# Substitutions in a minibinder against a PASTA domain-containing protein

The target was a PASTA domain-containing protein from Pseudonocardiaceae.

Target sequence: MLKLALGVTLAAVATSCAPSQLGSTPGATPAPGHTTTTARPVEHWTMPNLVGSGLQDAQDAIQKLTGNVVFFTSSHDVSGQGRHQILDRNWKVCDQNIAAGQQIQVGVKIDFGVVKTTEKCP

Starting minibinder: QEEFYIDETEYKKLREKYLKNKKRIRKIYKKLPPSVKILFYKFERGEDIDEDIEEFRKLSEEDWDVFKHFLRYKRYKYLQ

A model of the two together, with the target as the first chain:
């Protein structure tokens, strides 16, 4: 009567797109936590939800959030009329190219889709 | 309703952008018709202007970005 049940259990492969995917391997280099103790913190911010804000307020919010590291943003008219935004206080945000909750860092290009404050977003 | 607000940091950033692009700005400004130049005079004084300026539609995105921030810089200097 031959019944050897070899229980081979596959270890669950964490295919998470995690930054730790290689650093968790047994025999790997010291944990990433050691590298995070460097003297210089990584400058990242969380993109706020600025949809519905005035364009001037949205620009001010990014400047305040980033300590003026991200100072200039861009904007465009989403009405299809191709109008330029000279006085940001006359415009309101309908969309943003970087979703709220996304991480942003130095060098990011933030663009707001806008209409006049008296208009409806499409 | 929104108060025009420029702080020292904004002024510094606008000034730096202007100085870096002086030659480009002069080239754009020289080609503008007098009717558009009158709008800039009004803008500097805080007057509301029609922002739909056809002559700007022909500018590259880079030229527009530079010139928009130059207009803000001029307004800041006038209001000092």
């Amino acid at each position: 009567m031959l019944k050897l049940a070899l229980g081979v259990t596959l270890a669950a492969v964490a295919t998470s797109c995690a930054p730790s995917q290689l650093g968790s391997t047994p025999g790997a280099t010291p944990a990433p936590g050691h590298t995070t103790t460097t003297a210089r913190p990584v400058e990242h911010w969380t993109m706020p939800n600025l949809v519905g804000s005035g364009l001037q307020d949205a620009q001010d919010a990014i400047q305040k959030l980033t300590g003026n590291v991200v100072f200039f943003t861009s904007s465009h008219d989403v009405s299809g009329q191709g109008r330029h935004q000279i006085l940001d206080r006359n415009w309101k945000v309908c969309d943003q190219n970087i979703a709220a909750g996304q991480q942003i860092q130095v060098g990011v290009k933030i663009d707001f889709g806008v209409v006049k404050t008296t208009e409806k977003c499409p | 309703q929104e108060e025009f607000y420029i702080d020292e940091t904004e002024y510094k950033k606008l000034r730096e952008k202007y100085l870096k692009n002086k030659k480009r700005i002069r080239k754009i400004y020289k080609k503008l018709p007098p009717s558009v130049k009158i709008l800039f005079y009004k803008f500097e004084r805080g007057e509301d202007i029609d922002e739909d300026i056809e002559e700007f539609r022909k500018l590259s995105e880079e030229d527009w970005d530079v010139f928009k921030h130059f207009l803000r810089y001029k307004r800041y200097k006038y209001l000092q």

Every structure here was computer-generated, and every effect on binding was predicted from those structures rather than measured.

## Round 1: E to Y at position 2, E to W at position 51

With Y2 and W51 in the binder, predicted affinity fell sharply. E2 had only grazed target R89, but E51, in a loop, had hydrogen-bonded to target N90, W91 and the backbone of I86 and L87. The variant could not be placed reliably, plausibly because tryptophan cannot accept hydrogen bonds as a carboxylate does. The starting design remained the incumbent.

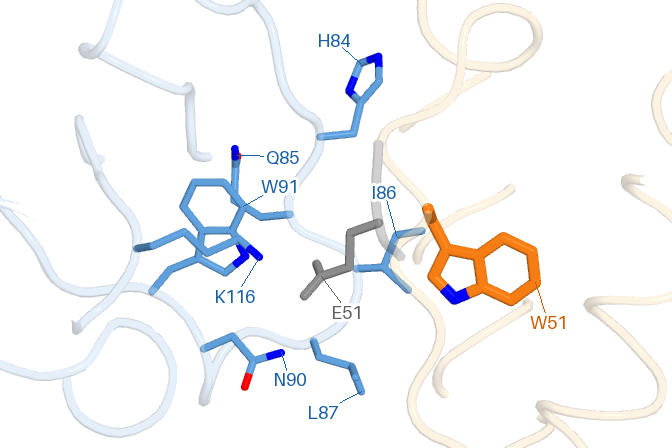
E to W at position 51, overlaid on the earlier pose near target I86, L87, N90 and W91, with the old side chain gray, the new one orange and target residues blue. These views use one predicted model apiece and draw its polar contacts as dashes; some don't hold up in repeat predictions, and the text doesn't count them.

## Round 2: E to D at position 2, F to L at 56, R to K at 57

The D2/L56/K57 variant was predicted to bind more tightly and became the incumbent. In helix 3, F56 and R57 had hardly reached the target. Now L56 lay against target H84 and hydrogen-bonded to it through its own backbone, while K57 bonded to the backbone of target Q81 and touched G82. D2 made no lasting contact, so helix 3 was the likelier source of the gain.

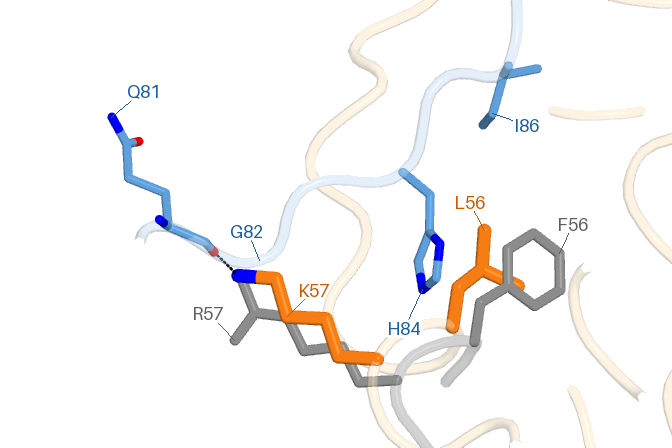
F to L at position 56 and R to K at 57, beside target Q81, G82, H84 and I86.

## Round 3: W to N at position 64

Asparagine at 64 greatly destabilized the modelled complex. W64, in helix 4, had rested against target H84 and I86 and hydrogen-bonded to H84. With N64 no dependable binding arrangement emerged, suggesting that a small amide could not replace the broad indole surface.

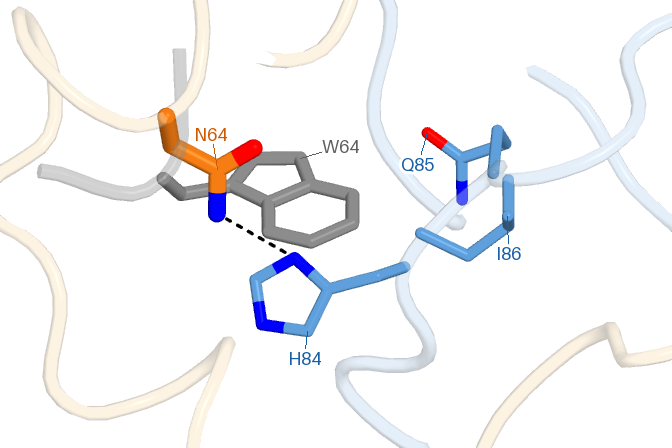
W to N at position 64, with target H84, Q85 and I86.

## Round 4: E to G at position 10, K to N at 13, W to Y at 64

The bottom line on G10, N13 and Y64 was far poorer predicted binding, with no clear placement on the target. In helix 1, E10 had touched target F71, and K13 both F71 and F72. Glycine and asparagine offer less packing surface and favor helices less, but their effect could not be separated from the loss of W64.

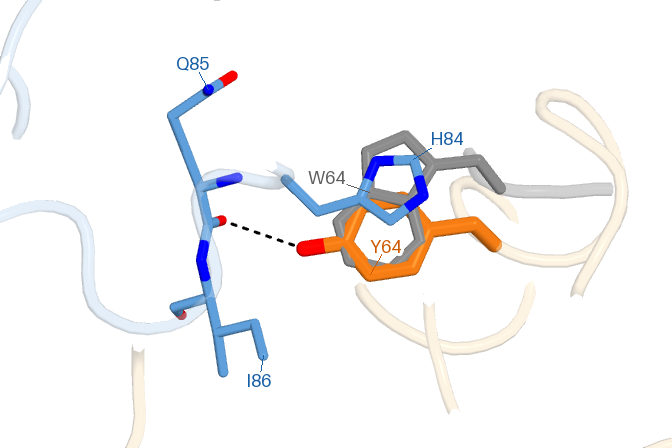
W to Y at position 64, with target H84, Q85 and I86.

## Round 5: T to L at position 9, K to Y at position 17

Predicted affinity improved with L9 and Y17, and both were carried forward. T9 had touched only target N68, whereas L9 also reached F71. Y17 took over the lysine's contact with target F72. Leucine and tyrosine plausibly suited these phenylalanines better, though neither was tested alone.

Elsewhere, binder D52 gained a salt bridge to target K116, binder K57 met target R83, and the backbone of binder L59 bonded to target H84. Binder W64 lost its hydrogen bond to that histidine.

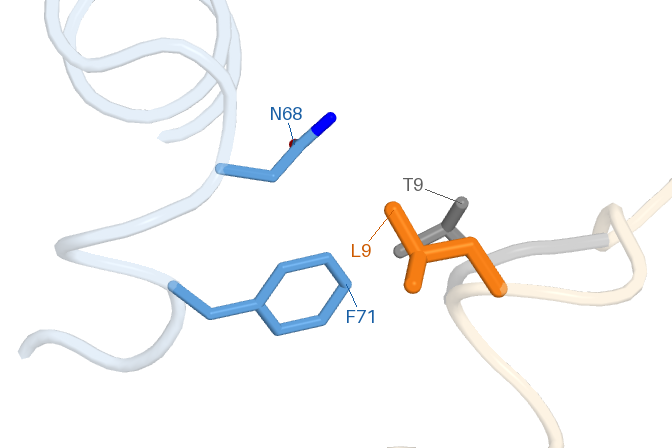
T to L at position 9, beside target N68 and F71.

## Round 6: D to Q at position 52, S to N at position 60

The Q52/N60 variant was predicted to bind far less tightly than the incumbent, and its position on the target was uncertain. Of the original loop residues, S60 had only brushed target H84, while D52 had paired with target K116. Removing that negative charge was the more obvious suspect.

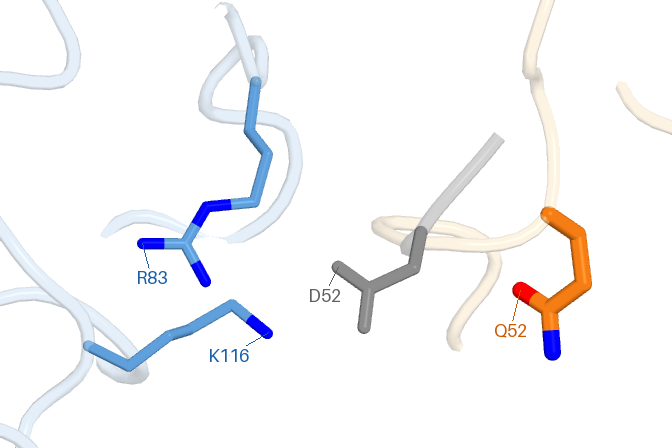
D to Q at position 52, overlaid on the earlier pose near target R83 and K116.

## Round 7: E to W at position 51, D to Q at position 52

Together, W51 and Q52 severely destabilized the computed complex, leaving no trustworthy pose. The binder gave up both the carboxylate that bonded to target I86, L87, N90 and W91 and the one that paired with target K116. This again suggested that the loop's acidic side chains mattered, without isolating either.

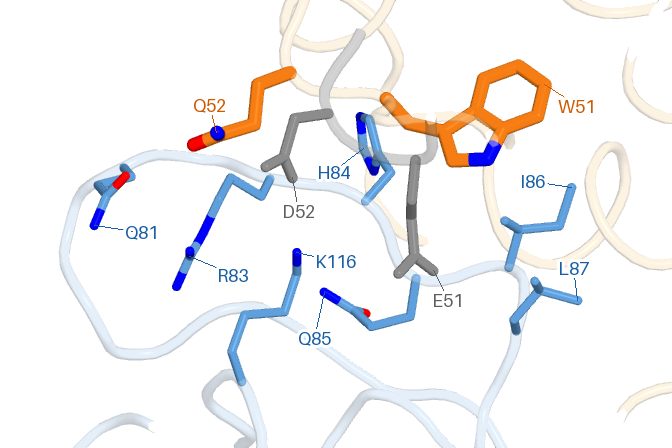
E to W at position 51 and D to Q at 52, near target R83, I86, L87 and K116.

## Round 8: L to Y at position 56, E to H at position 61

The net result of Y56 and H61 was poorer predicted binding. Y56 lay against target H84 and I86 and bonded to the H84 backbone, replacing the bond made by the backbone of binder L56. H61, in helix 4, kept the glutamate's contact with target H76 and added a bond to the S75 backbone. Other contacts came and went, including a lost one between binder D65 and target S74, but none clearly explained the decline.

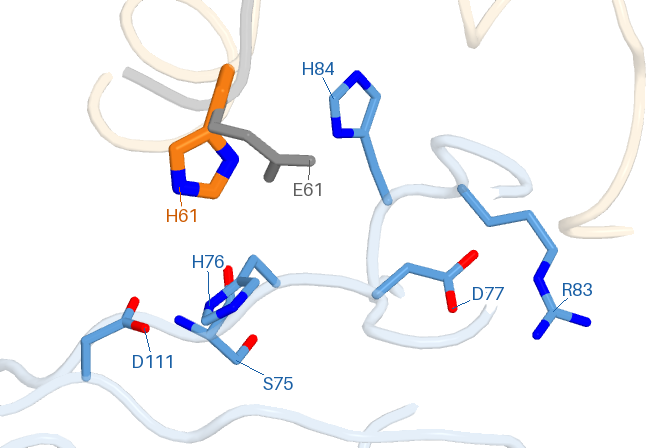
E to H at position 61, near target S75, H76 and H84.

## Round 9: K to L at position 57

Leucine at 57 made the predicted affinity much worse. K57 had hydrogen-bonded to the backbone of target Q81 and lain along G82 and R83, all of which L57 merely skimmed. As the only substitution, it showed that this position mattered, probably because lysine supplies both reach and a hydrogen-bond donor.

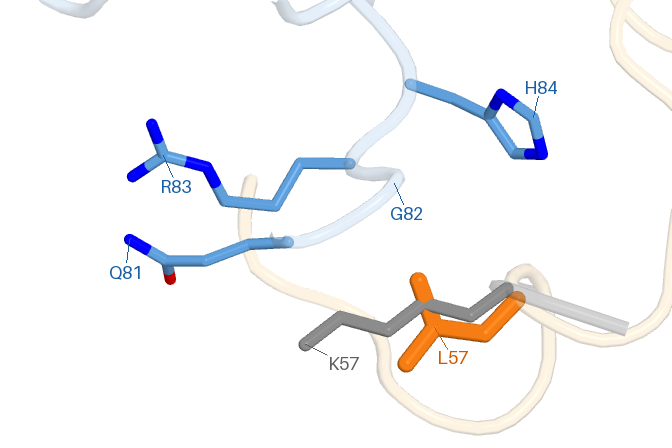
K to L at position 57, beside target Q81, G82 and R83.

## Round 10: E to N at position 61

The N61 variant was predicted to bind more tightly than the incumbent and replaced it. E61 had rested on target H76, while N61 only lightly touched target S75, H76 and H84, so contacts did not account for the gain. One possibility is that shedding a negative charge helped near target D77 and D111, although the earlier variant with H61 and Y56 had also shed it and fared worse.

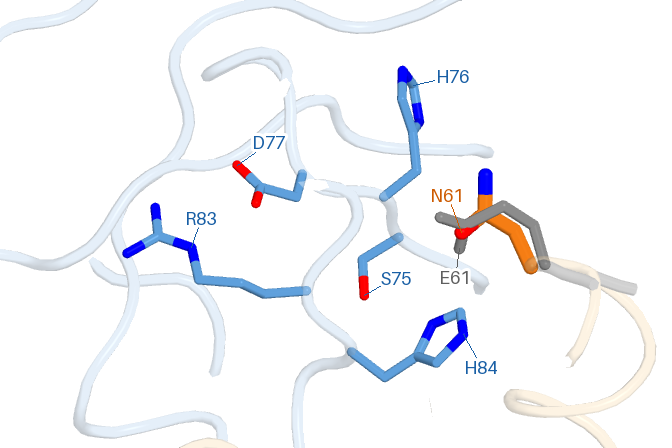
E to N at position 61, near target S75, H76, D77 and H84.

## Round 11: D to N at positions 50 and 52

Asparagines at 50 and 52 destabilized the modelled complex. D50 had been marginal, but D52 had leaned on target R83 and formed the salt bridge to K116. N52 scarcely reached R83, and binder E51 paired with K116 instead. Binder K68 also lost its bonds to target Q85 and D88. Since asparagine is about the size of aspartate, lost charge was a likely cause.

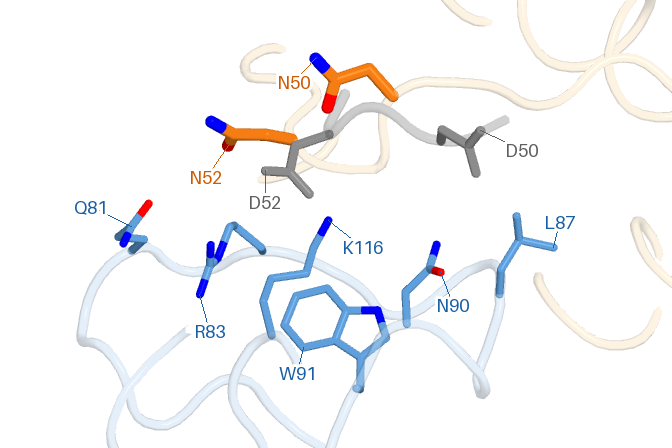
D to N at positions 50 and 52, near target R83, L87, N90 and K116.

## Round 12: W to Y at position 64

On its own, tyrosine at 64 meant poorer predicted binding. In the incumbent, W64 covered target H84, Q85 and I86 and hydrogen-bonded to the Q85 backbone. Y64 kept all of this except the I86 contact, and the binder shifted on the target. The smaller ring apparently could not span the whole stretch.

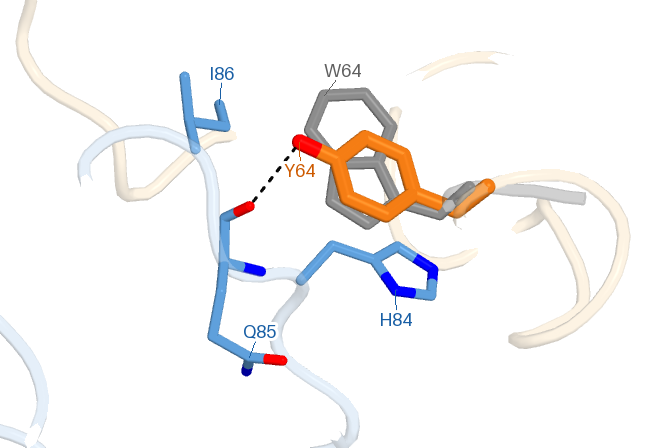
W to Y at position 64, with target H84, Q85 and I86.

## Round 13: F to W at position 4

Predicted affinity was roughly maintained with tryptophan at 4. Neither ring made lasting contact with the target from this loop position, so the extra bulk presumably had nothing to act on. The incumbent kept F4.

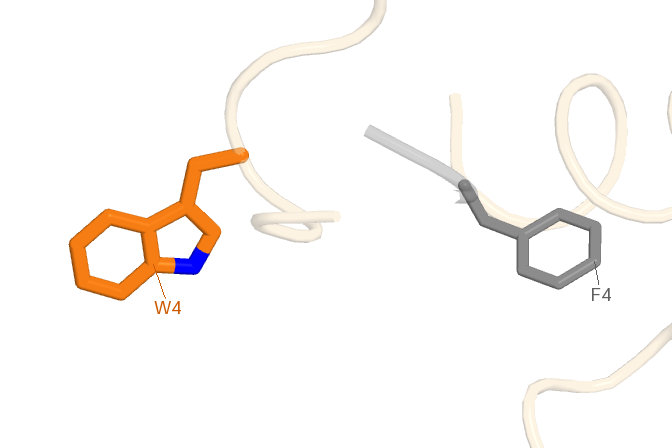
F to W at position 4, with the old binder overlaid on the new pose and no target residue close enough to draw.

## Round 14: E to H at position 10, K to R at 13, K to Q at 57

The H10/R13/Q57 variant was predicted to bind far less tightly than the incumbent. H10 added contacts with target N68 and V69, but R13 largely lost the lysine's hold on target F71 and F72. Q57 left target Q81, G82 and R83 for H84. The binder moved, and its L56 and W64 lost their hydrogen bonds to target H84 and Q85, respectively. Replacing K57 probably contributed, given round 9.

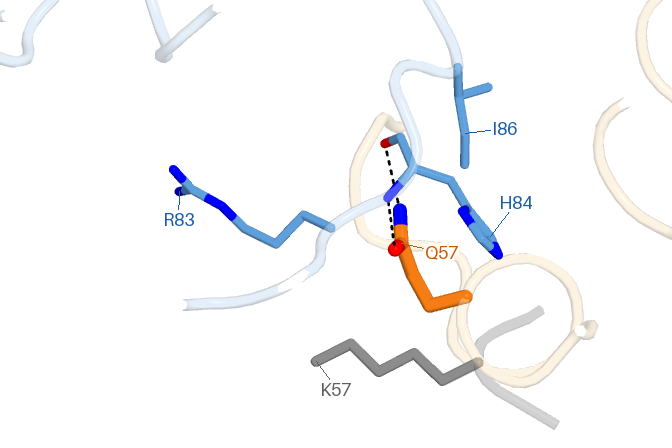
K to Q at position 57, near target R83, H84 and I86, with the old binder overlaid on the new pose.

## Round 15: N to P at position 61, W to F at position 64

Combining P61 and F64 strongly destabilized the predicted complex. P61 made no stable contact, and F64 retained only target H84 among the tryptophan's partners. The pose changed, separating binder K13, D52 and K57 from target F72, K116 and R83, respectively. Proline may have disturbed the start of helix 4, compounding the effect of a smaller ring.

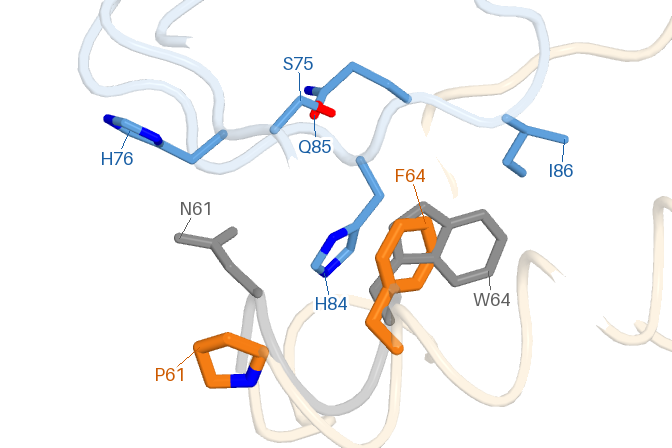
N to P at position 61 and W to F at 64, near target H76, H84, Q85 and I86.

## Round 16: K to M at position 13, I to L at 49, W to F at 64

The upshot of M13, L49 and F64 was weaker predicted binding. L49 touched target I86 as I49 had, while M13 kept target F71 but lost F72. F64 covered target H84, Q85 and I86 this time, but its ring had no donor for the Q85 backbone bond. Binder K57 also slipped off target R83. Any of these losses could have contributed.

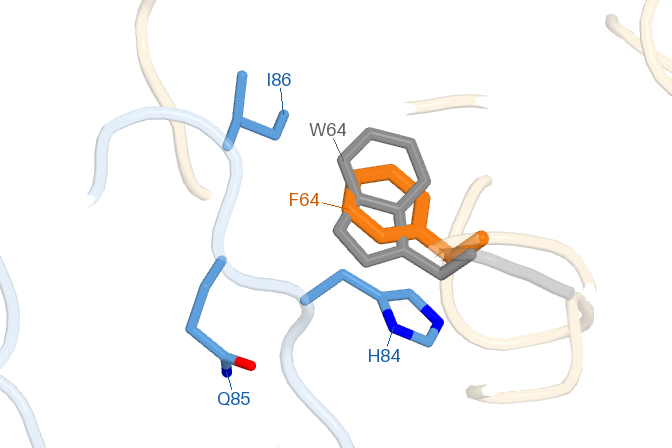
W to F at position 64, with target H84, Q85 and I86.

## Round 17: W to D at position 64

Predicted affinity dropped steeply with aspartate at 64, and no convincing bound arrangement remained. A short carboxylate can neither cover target H84 through I86 nor donate a hydrogen bond to the Q85 backbone. As with asparagine, the missing ring was the likely problem.

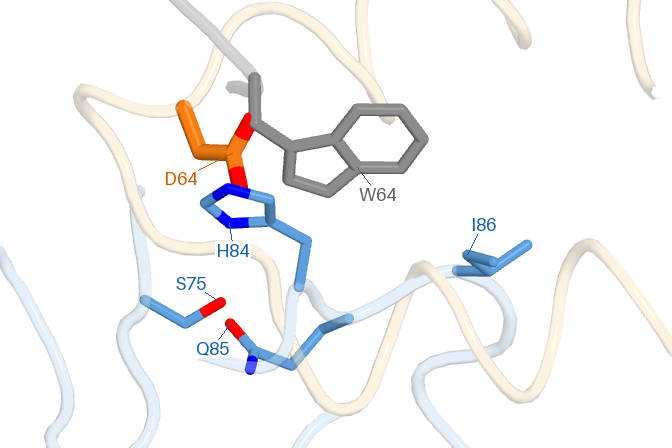
W to D at position 64, overlaid on the earlier pose near target H84, Q85 and I86.

## Round 18: L to Y at position 56, K to G at position 57

The Y56/G57 variant was predicted to bind much less tightly than the incumbent. Y56 kept the leucine's backbone bond to target H84 and added packing and hydrogen bonding there. G57, however, lost the lysine's contacts with target Q81 and R83 and may have loosened helix 3. The extra contact with H84 apparently could not compensate.

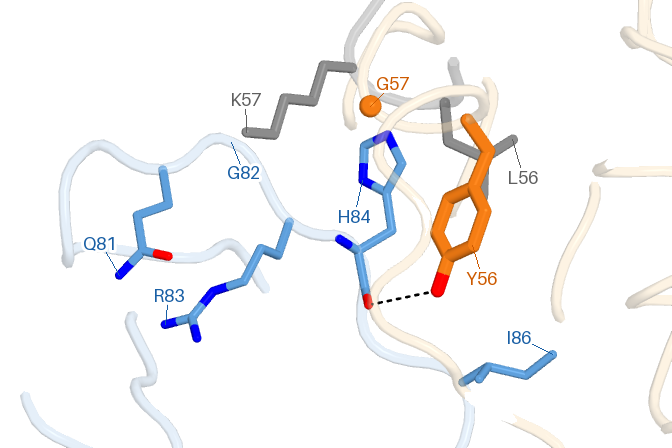
L to Y at position 56 and K to G at 57, beside target Q81, G82, R83 and H84.

## Round 19: F to L at position 4

Leucine at 4 left the predicted stability of the complex about unchanged, and the incumbent stood. Like phenylalanine and tryptophan, it had no consistent target contact, as expected of a position outside the interface.

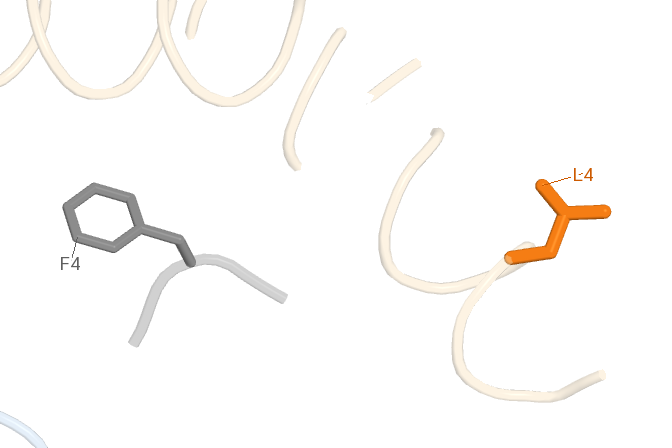
F to L at position 4, with the old binder overlaid on the new pose and no target residue close enough to draw.

## What this target wants from a binder

The best design was the round 10 variant, predicted to bind far better than the start and with a confidently modelled interface. It carried D2, L56 and K57 from round 2, L9 and Y17 from round 5, and N61.

Final sequence: QDEFYIDELEYKKLREYYLKNKKRIRKIYKKLPPSVKILFYKFERGEDIDEDIEELKKLSNEDWDVFKHFLRYKRYKYLQ

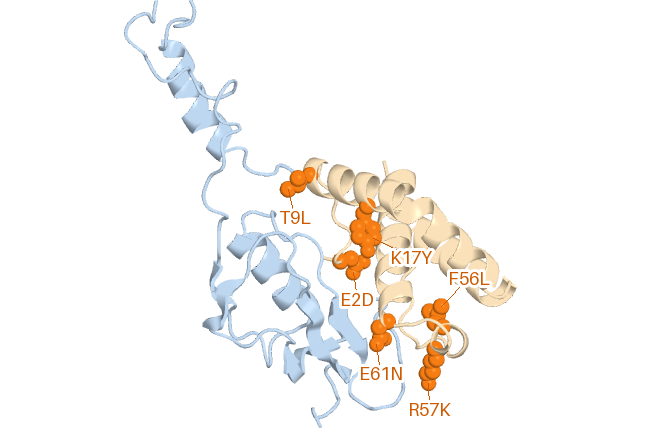
The whole final complex, with the target pale blue, the binder pale orange and side chains that differ from the start as orange spheres.

The predictions favored a binder that gripped the target's Q81 to L87 loop through both packing and hydrogen bonds to its backbone. The clearest preferences were tryptophan at binder position 64, spanning target H84 to I86, and lysine at 57, reaching target Q81. The backbones of binder L56 and L59 added bonds to target H84.

Around that core, the favored design covered target F71 and F72 with helix 1, using L9, L14, Y17 and the long side chains of E10 and K13. It also matched charges, pairing binder D52 with target K116 and binder K68 with target D88. Support for these choices came from contacts and combined substitutions, so it was less direct. Asparagine was preferred to glutamate at binder position 61, while position 4 tolerated both replacements tried.

The predictions argued against shrinking W64, especially to a small polar residue, and against shortening K57. Variants that removed the binder's acids at 50 to 52, or placed tyrosine at 56 or proline at 61, also lost ground, though none of those substitutions was tested alone. Extra contacts did not reliably improve predicted binding, particularly when existing hydrogen bonds to the target loop were lost along the way.